# Nanobody substitutions at the interface with PhiH1 repressor-like protein

The target is the PhiH1 repressor-like protein from Halobacteria.

Target sequence: MRLSGDFMVICDERILEYLSENETGTPKQMEDSGLVRFSRSYITQRAKVLLNHGMLRHLGNGVYTLSEEGQQYLDGELDAATLEPKEE

Starting nanobody, numbered sequentially along the chain: EVQLVESGGGLVQPGGSLTLSCAASGFTFSDYDMAWYRQAPGKKRELVAFIFTSGRTIYMDSVKGRFTISRDNAKNSVYLQMNSLRAEDTAVYYCAALGRTSDEWSWGQGTLVTVSS

Folding the sequences together gives this model.
């Protein structure tokens, strides 16, 4: 069972699931896949939030992948409520 | 201060092999994810291979099965074994480091790999 944080919304779950299945992805690729059914701009916004909470790594050129914490969250091994944002 | 020094680049024929090395200093190596990126003339720098502190790896599709990234925490080094080289692999290859709690990349100076007959 996933233990979500208060910062998280449904788009975040779809992003994490996409990256678990596809290893890497850009917001454009996520949008085009039909698996993350939100606008590209909203996906971009949420990917940055996930990055700032340590759930993603940014590999350059808008390409994201799961961090170890992001994978642990999906596996039910991490309580995302314990994650703090890097930017304030 | 983070320092990354690449070596092992050179001229190689198609189908050949090279091993790139990157010596790291100025940080706790085992706390950093490591990567190789490359940049061909007139193109953006792109990921080649990424290795997490756990040892989990990511490869770009065009190099899967041909390239292997590895790390040796005792020697503060990361390696890229490149086999079955092709002309499109010609680029400057950069070693890169990313801290687990940092958004900042550190980069080496690059080593040129030329694949030509």
């Amino acid at each position: 069972m996933r233990l979500s944080g208060d910062f998280m919304v449904i788009c975040d779950e779809r992003i994490l699931e996409y990256l678990s299945e596809n290893e890497t992805g850009t917001p454009k690729q996520m949008e085009d896949s039909g698996l993350v059914r939100f606008s590209r701009s909203y996906i971009t916004q949420r990917a940055k939030v996930l990055l700032n909470h340590g759930m993603l790594r940014h590999l350059g050129n808008g390409v994201y992948t799961l961090s170890e914490e992001g994978q642990q969250y999906l596996d039910g091994e991490l309580d995302a409520a314990t994650l703090e944002p890097k930017e304030e | 201060e983070v320092q990354l020094v690449e070596s092992g680049g050179g001229l190689v024929q198609p189908g050949g092999s090279l091993t790139l090395s990157c010596a790291a200093s100025g940080f706790t190596f085992s706390d950093y994810d490591m990567a190789w990126y490359r940049q061909a003339p007139g193109k953006k720098r792109e990921l080649v291979a990424f290795i997490f502190t756990s040892g989990r790896t990511i490869y770009m599709d065009s190099v899967k099965g041909r390239f292997t990234i590895s790390r040796d925490n005792a020697k503060n080094s990361v390696y890229l074994q490149m086999n079955s080289l092709r002309a499109e692999d010609t680029a400057v290859y950069y070693c890169a480091a990313l801290g687990r709690t940092s958004d900042e990349w550190s980069w080496g100076q690059g080593t040129l790999v030329t694949v030509s007959s």

All structures and binding outcomes here are computed predictions, and none has been checked by experiment.

## CDR3 and the contact with target L59

Trial 1 makes the binder substitutions F50→M in CDR2 and D103→E in CDR3. F50 rests against target L59, and D103 forms a salt bridge with target K86. The modelled interaction gets stronger, and this design becomes the running best. M50 only grazes L59, E103 lies against K86, and binder W105 gains a hydrogen bond to the backbone of target H58. That bond may explain the gain, though neither substitution can be credited alone.

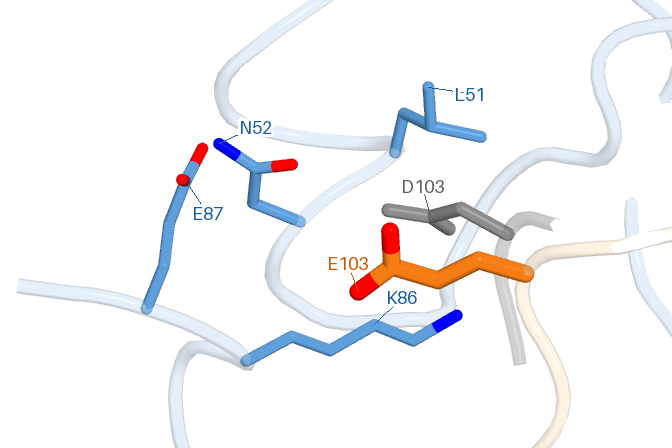
D103→E near target L51, N52 and K86, with the old side chain gray, the new one orange and target residues blue. Dashes in these pictures mark polar contacts in a single prediction; the text follows the consensus of the predictions, so the two can differ.

Trial 2 introduces G99→W and S102→E. The backbone of G99 hydrogen-bonds to target R57, while S102 brushes target R57 and K86. The modelled interaction weakens, so both are dropped. W99 finds no stable partner, E102 only skims K86, and binder L98 and E103 lose their packing against R57 and K86. A bulky ring in place of flexible glycine may distort the loop.

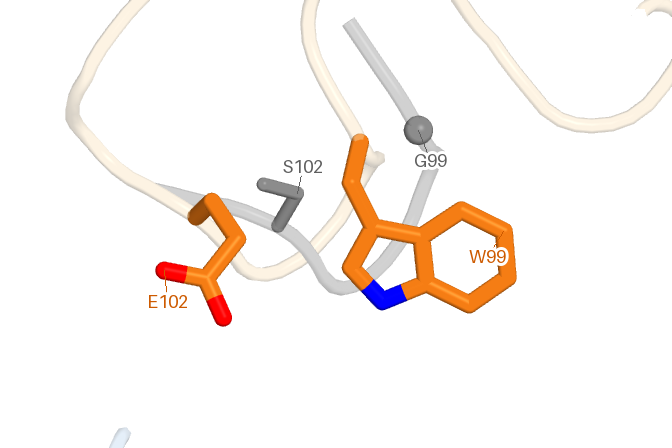
S102→E and G99→W, with no target residue near enough to be drawn.

## CDR2 and the surrounding contacts

Trial 3 combines M50→F, R56→Y and L98→W. M50 lightly touches target L59, and L98 leans on target R57. R56 hydrogen-bonds to the backbone of target L66 and forms a salt bridge with target E68. The modelled interaction is far weaker, and the running best stands. The binder cannot be placed reliably. Since the starting design accommodates F50, the other two substitutions are likelier causes.

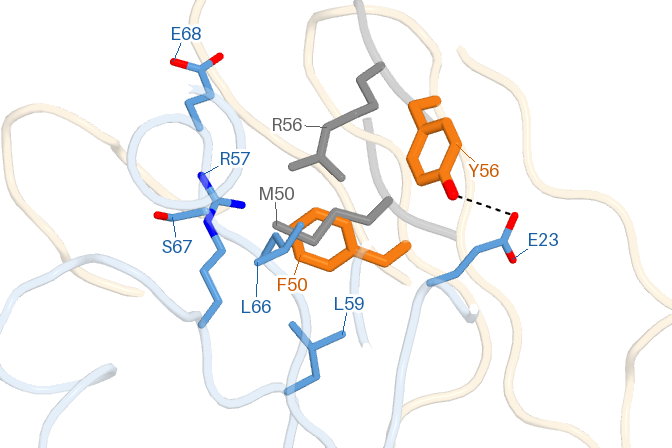
R56→Y and M50→F, shown with target L59, L66 and E68.

In trial 4, D33→E lengthens the CDR1 side chain that pairs with target R57, and I58→H replaces one nestled against target E23 and T65. The pair greatly weakens the modelled interaction and is discarded. No dependable binding geometry emerges. The salt bridge may need aspartate's shorter reach, or polar histidine may fit poorly where isoleucine sat.

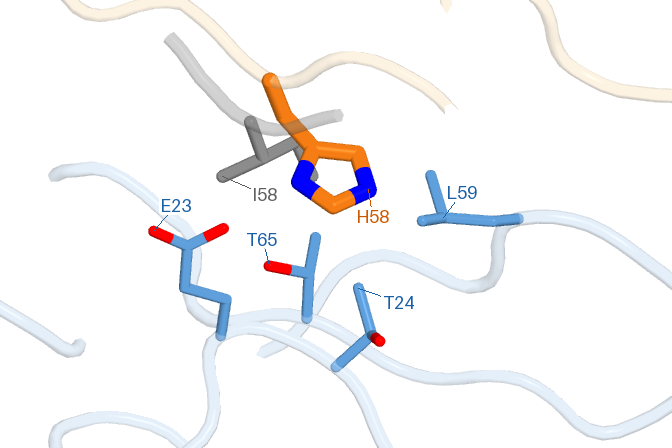
I58→H beside target E23, T24, L59 and T65.

Trial 5 tests R56→I, L98→E and S102→W. R56 bonds to target L66 and E68, L98 lies along target R57, and S102 grazes target R57 and K86. A much weaker modelled interaction leaves the running best unchanged. The new contacts are uncertain, but an isoleucine side chain can supply neither arginine's charge nor its hydrogen bonds, which may contribute.

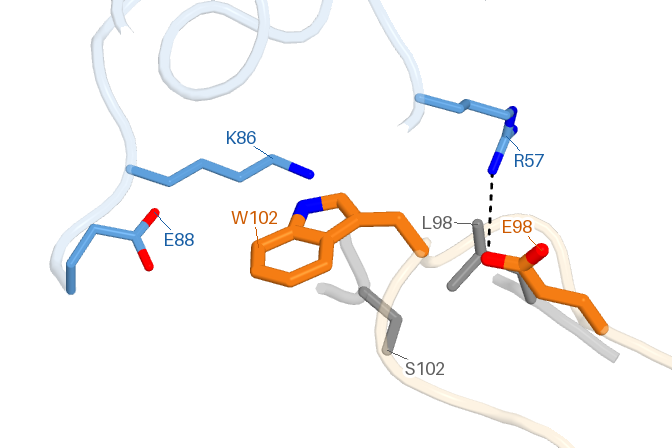
S102→W and L98→E with target R57, K86 and E88.

Trial 6 makes F52→V, T57→G and G99→D. F52 sits against target E68, binder T57 brushes target E23, and the G99 backbone bonds to target R57. The modelled interaction becomes far weaker, and nothing is kept. The model settles on no trustworthy arrangement. Valine offers less packing surface, and adding or removing glycine could reshape either loop.

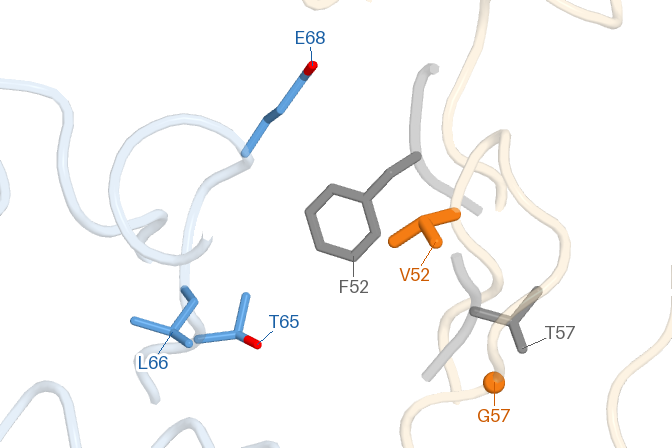
F52→V and T57→G with target T65, L66 and E68.

Trial 7 pairs R56→Y with S102→G. R56 links to the target's L66 backbone and E68, whereas S102 makes only glancing contacts with target R57 and K86. The modelled interaction weakens sharply, and the running best is retained. The binder's position is unresolved. Loss of the arginine's bonds is the simplest explanation, although glycine could also loosen CDR3.

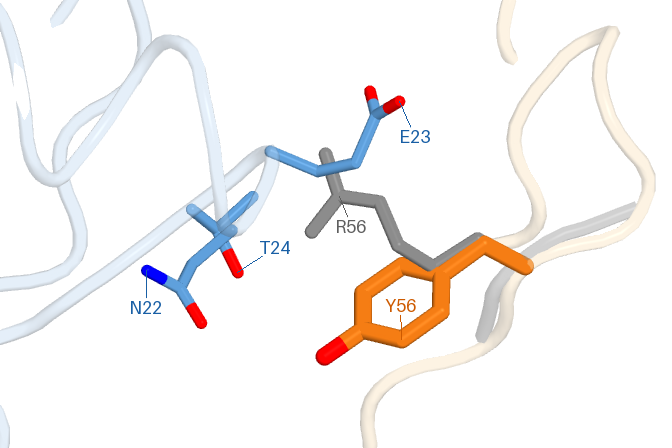
R56→Y near target N22, E23 and T24, with the previous binder superimposed on the new model.

Trial 8 brings in F52→N, I58→N and R100→M. F52 contacts target E68, I58 rests on target E23 and T65, and R100 forms a salt bridge with target E69. The variant is set aside with a far weaker modelled interaction. Its placement is too uncertain to interpret, but exchanging hydrophobic side chains for small polar ones plausibly removes useful packing.

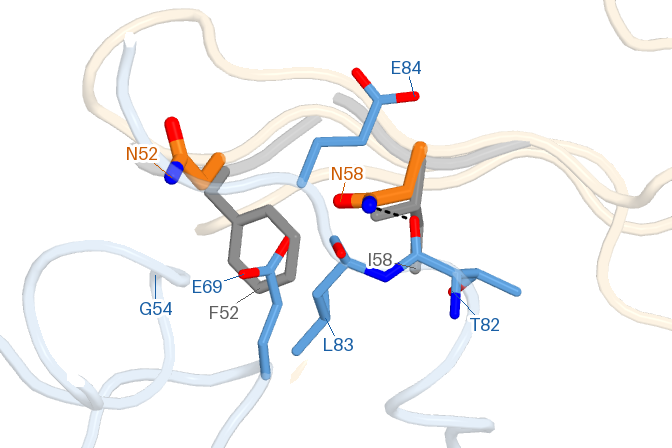
I58→N and F52→N near target G54, E69 and L83, with the previous binder superimposed on the new model.

Trial 9 applies S54→Y and I58→K. S54 hydrogen-bonds to target E68, and I58 fits against target E23 and T65. The modelled interaction is much weaker, so neither is adopted. No reliable complex is predicted. Tyrosine may be too large for serine's site, and any attraction between lysine and E23 may not repay the loss of isoleucine's packing.

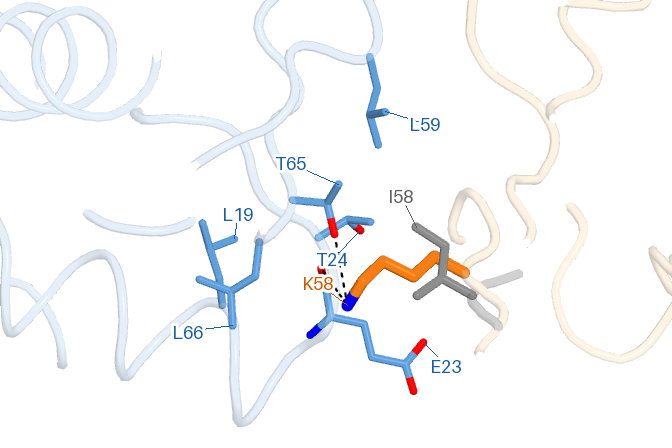
I58→K among target E23, T24, L59 and T65.

Trial 10 changes two arginines through R56→F and R100→S. R56 engages target L66 and E68, and R100 pairs with target E69. The modelled interaction loses much of its strength, and the running best holds. The new contacts cannot be assigned, though removing both positive charges probably makes the binder a poorer match for these helical glutamates.

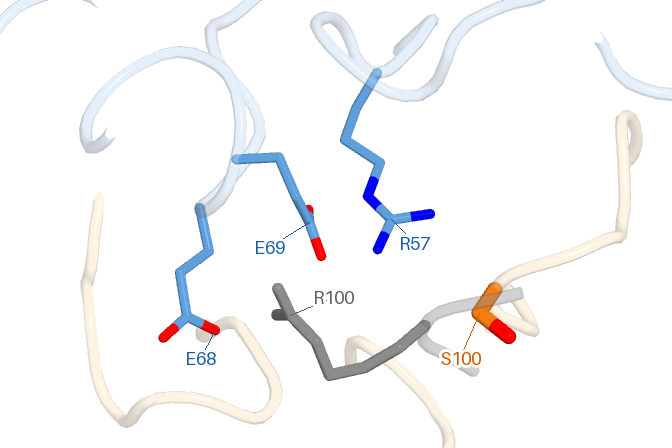
R100→S with target R57, E68 and E69.

## The target helices around L51 and E68

Trial 11 combines T53→R, T101→S and E103→N. T53 skims target E68, T101 skims target K86, and E103 lies against K86. The modelled interaction strengthens, and all three enter the running best.

Binder R53 now presses against E68 and forms a salt bridge with target E69, despite the like charge of target R57 nearby. Binder R100 gives up its own bridge to E69. N103 rests on target L51 and hydrogen-bonds to its backbone, while S101 still only brushes K86. The arginine's reach and the asparagine's amide, which can donate a hydrogen bond, are both plausible contributors.

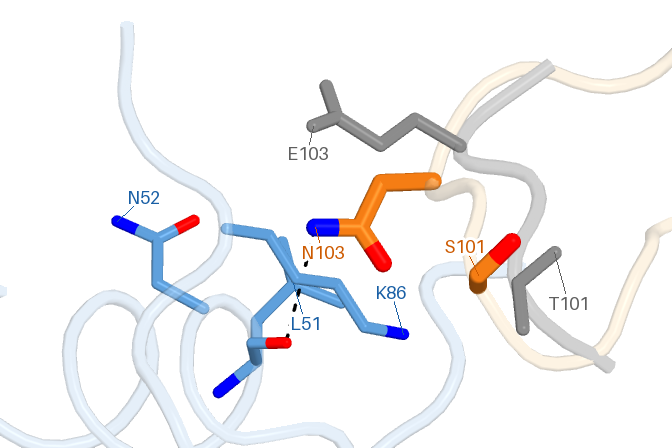
E103→N and T101→S near target L51, N52 and K86.

Trial 12 introduces F52→R, S54→R and S101→A. F52 leans on target E68, S54 hydrogen-bonds to it, and S101 grazes target K86. The result is a far weaker modelled interaction, and the substitutions are dropped. R52 bonds to target T65 and the L66 backbone, R54 lies against E68, and A101 stays marginal. Binder R100 regains target E69, but binder R56 loses its bonds to L66 and E68. The added arginines appear to displace one that was already well placed.

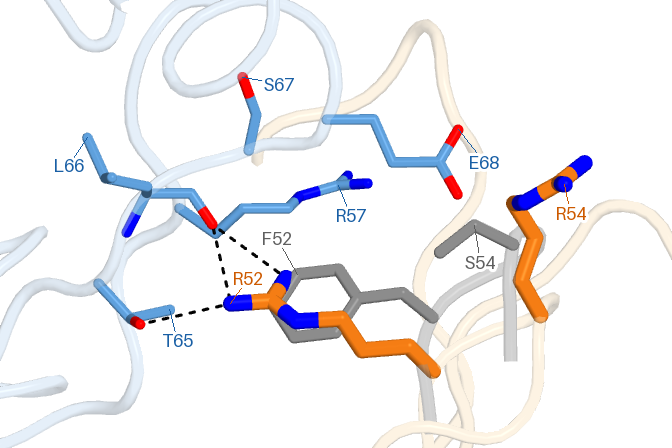
F52→R and S54→R with target T65, L66 and E68.

Trial 13 restores two starting residues with M50→F and R53→T. M50 lightly touches target R57 and L59, and R53 engages target E68 and E69. The modelled interaction gets much weaker, so M50 and R53 stay. F50 sits against L59, T53 scarcely reaches E68, and binder R100 takes over the E68 salt bridge from binder R56. Binder Y37 loses its packing with L59, and binder G99 its bond to R57. Both the missing arginine and the rigid ring could drive this rearrangement.

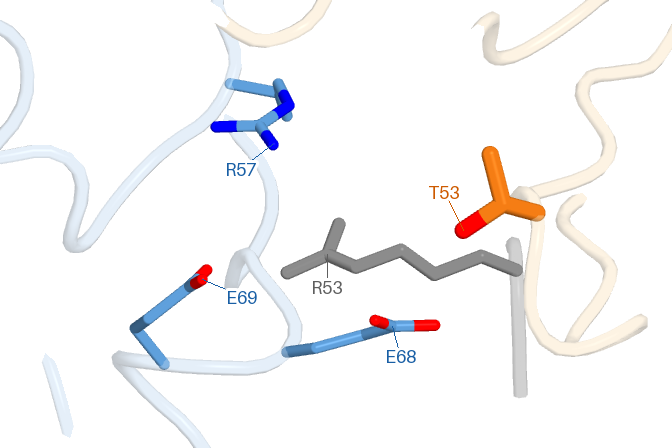
R53→T beside target R57, E68 and E69.

## Backbone contacts and charge pairs across the loops

Trial 14 makes R100→P and W105→Y. R100 now hydrogen-bonds to target K86 through its own backbone, and W105 bonds to the backbone of target H58. A stronger modelled interaction makes this the running best. P100 and Y105 preserve those bonds, and binder I58 gains packing against target L59. The contacts change too little to explain the gain clearly. Proline may stiffen CDR3 at little cost, since binder R53 already pairs with target E69.

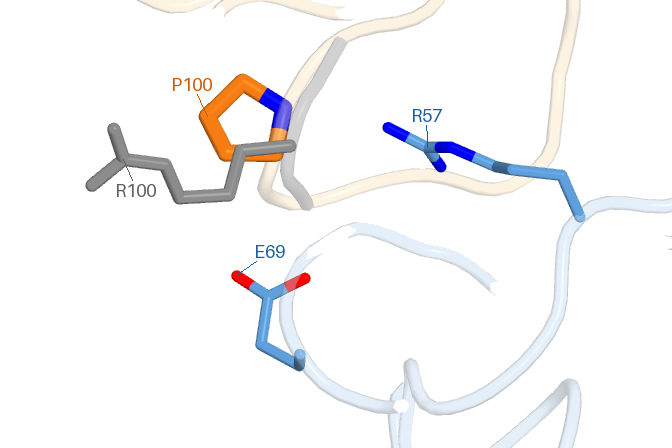
R100→P with target R57 and E69.

Trial 15 tests R53→K, S54→H and I58→K. R53 contacts target E68 and E69, S54 bonds to E68 through both backbone and side chain, and I58 sits among target E23, L59 and T65. The modelled interaction weakens greatly, leaving the running best in place. The binder has no well-defined position. Lysine at 58 is shared with trial 9, but both trials also enlarge S54, so either change could be responsible, as could R53→K here.

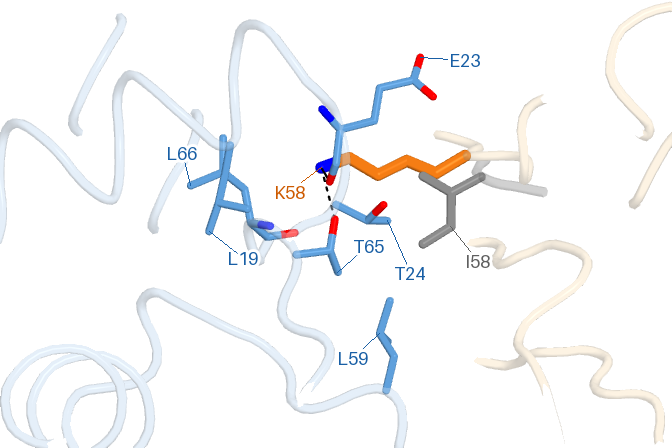
I58→K with target L19, E23, L59 and T65.

Trial 16 pairs S101→T with N103→G. S101 brushes target K86, while N103 rests on target L51 and bonds to its backbone. The modelled interaction is far weaker, and neither is carried forward. T101 has no lasting contact, and G103 only grazes K86. Losing the attachment to L51 is the likelier cause, as earlier running bests accommodate T101.

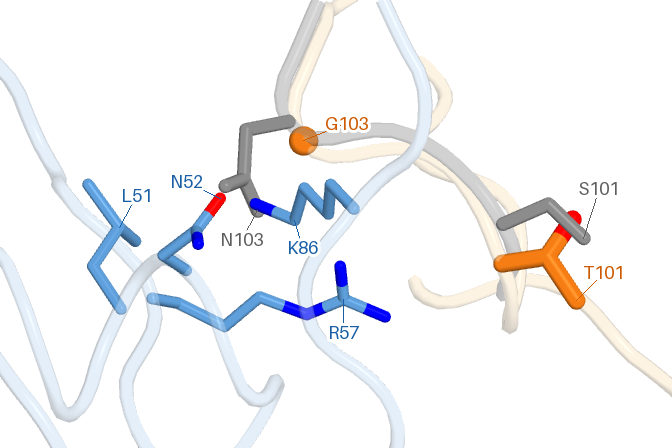
N103→G and S101→T near target L51, N52 and K86.

Trial 17 applies D33→G, S54→R and S101→R. D33 forms a salt bridge with target R57, S54 hydrogen-bonds to target E68, and S101 skims target K86. These weaken the modelled interaction severely and are discarded. G33 has no steady partner, R54 keeps the backbone bond to E68 but trades the side-chain bond for packing, and R101 hardly touches K86. Binder R56, I58 and N103 respectively lose the E68 salt bridge, the packing against target L59 and the bond to target L51. Such scattered losses suggest a shift across the interface.

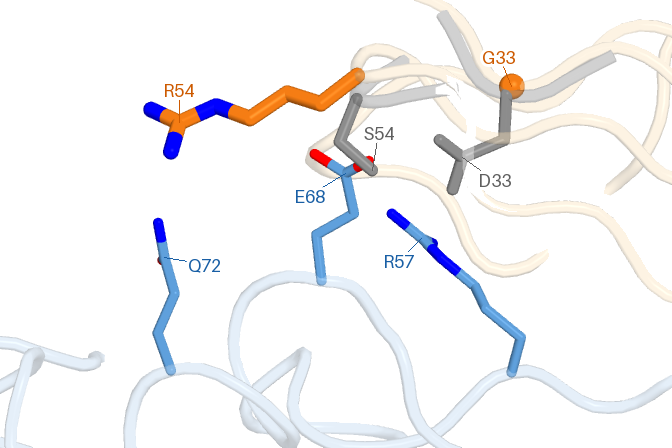
S54→R and D33→G with target R57, E68 and Q72.

Trial 18 combines R56→K, I58→E and N103→G. R56 bonds to the backbone of target L66 and S67 and pairs with target E68. I58 contacts target E23, L59 and T65, and N103 holds target L51. The modelled interaction becomes much weaker, and the running best is unchanged. No credible placement is found. Lysine lacks arginine's broad hydrogen-bonding group, glutamate may repel E23, and glycine removes the amide, so each could contribute.

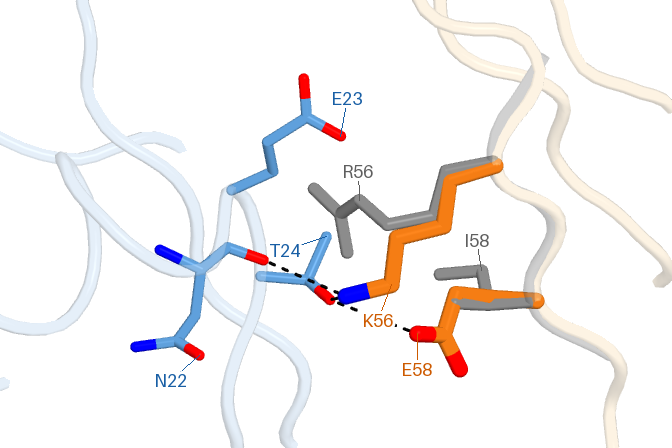
R56→K and I58→E near target N22, E23 and T24, with the previous binder superimposed on the new model.

## The whole interface

The best design overall comes from trial 14, with a modelled interaction far stronger than that of the start. It carries F50→M, T53→R, R100→P, T101→S, D103→N and W105→Y.

Final sequence: EVQLVESGGGLVQPGGSLTLSCAASGFTFSDYDMAWYRQAPGKKRELVAMIFRSGRTIYMDSVKGRFTISRDNAKNSVYLQMNSLRAEDTAVYYCAALGPSSNEYSWGQGTLVTVSS

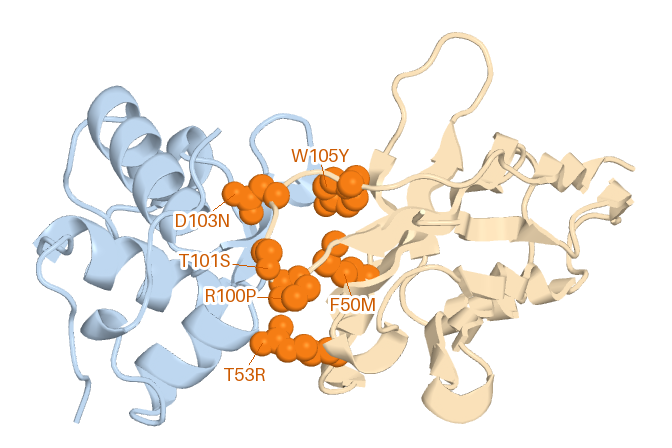
The final complex, with the target pale blue, the binder pale orange and side chains that differ from the start as orange spheres.

Around target E68 and E69, the predictions favor a precise arrangement of binder residues: arginines at 53 and 56, an aromatic ring at 52 and a small hydrogen-bonding serine at 54. Target L59 suits the hydrophobic surface of binder Y37, L47, M50 and I58. Binder D33 and K64 supply the opposite charges for target R57 and E23.

In CDR3, the favored design holds target R57 through the backbones of L98, G99 and S102, and target K86 through that of P100. The amide of N103 and the hydroxyl-bearing ring of Y105 suit the target backbone at L51 and H58.

The predictions disfavor variants that replace binder D33 or R56, put polar or charged residues at 58, enlarge 54 or 99, reduce 103 to glycine, or crowd more arginines around target E68. Because every trial changes several residues together, these preferences for individual positions remain inferences.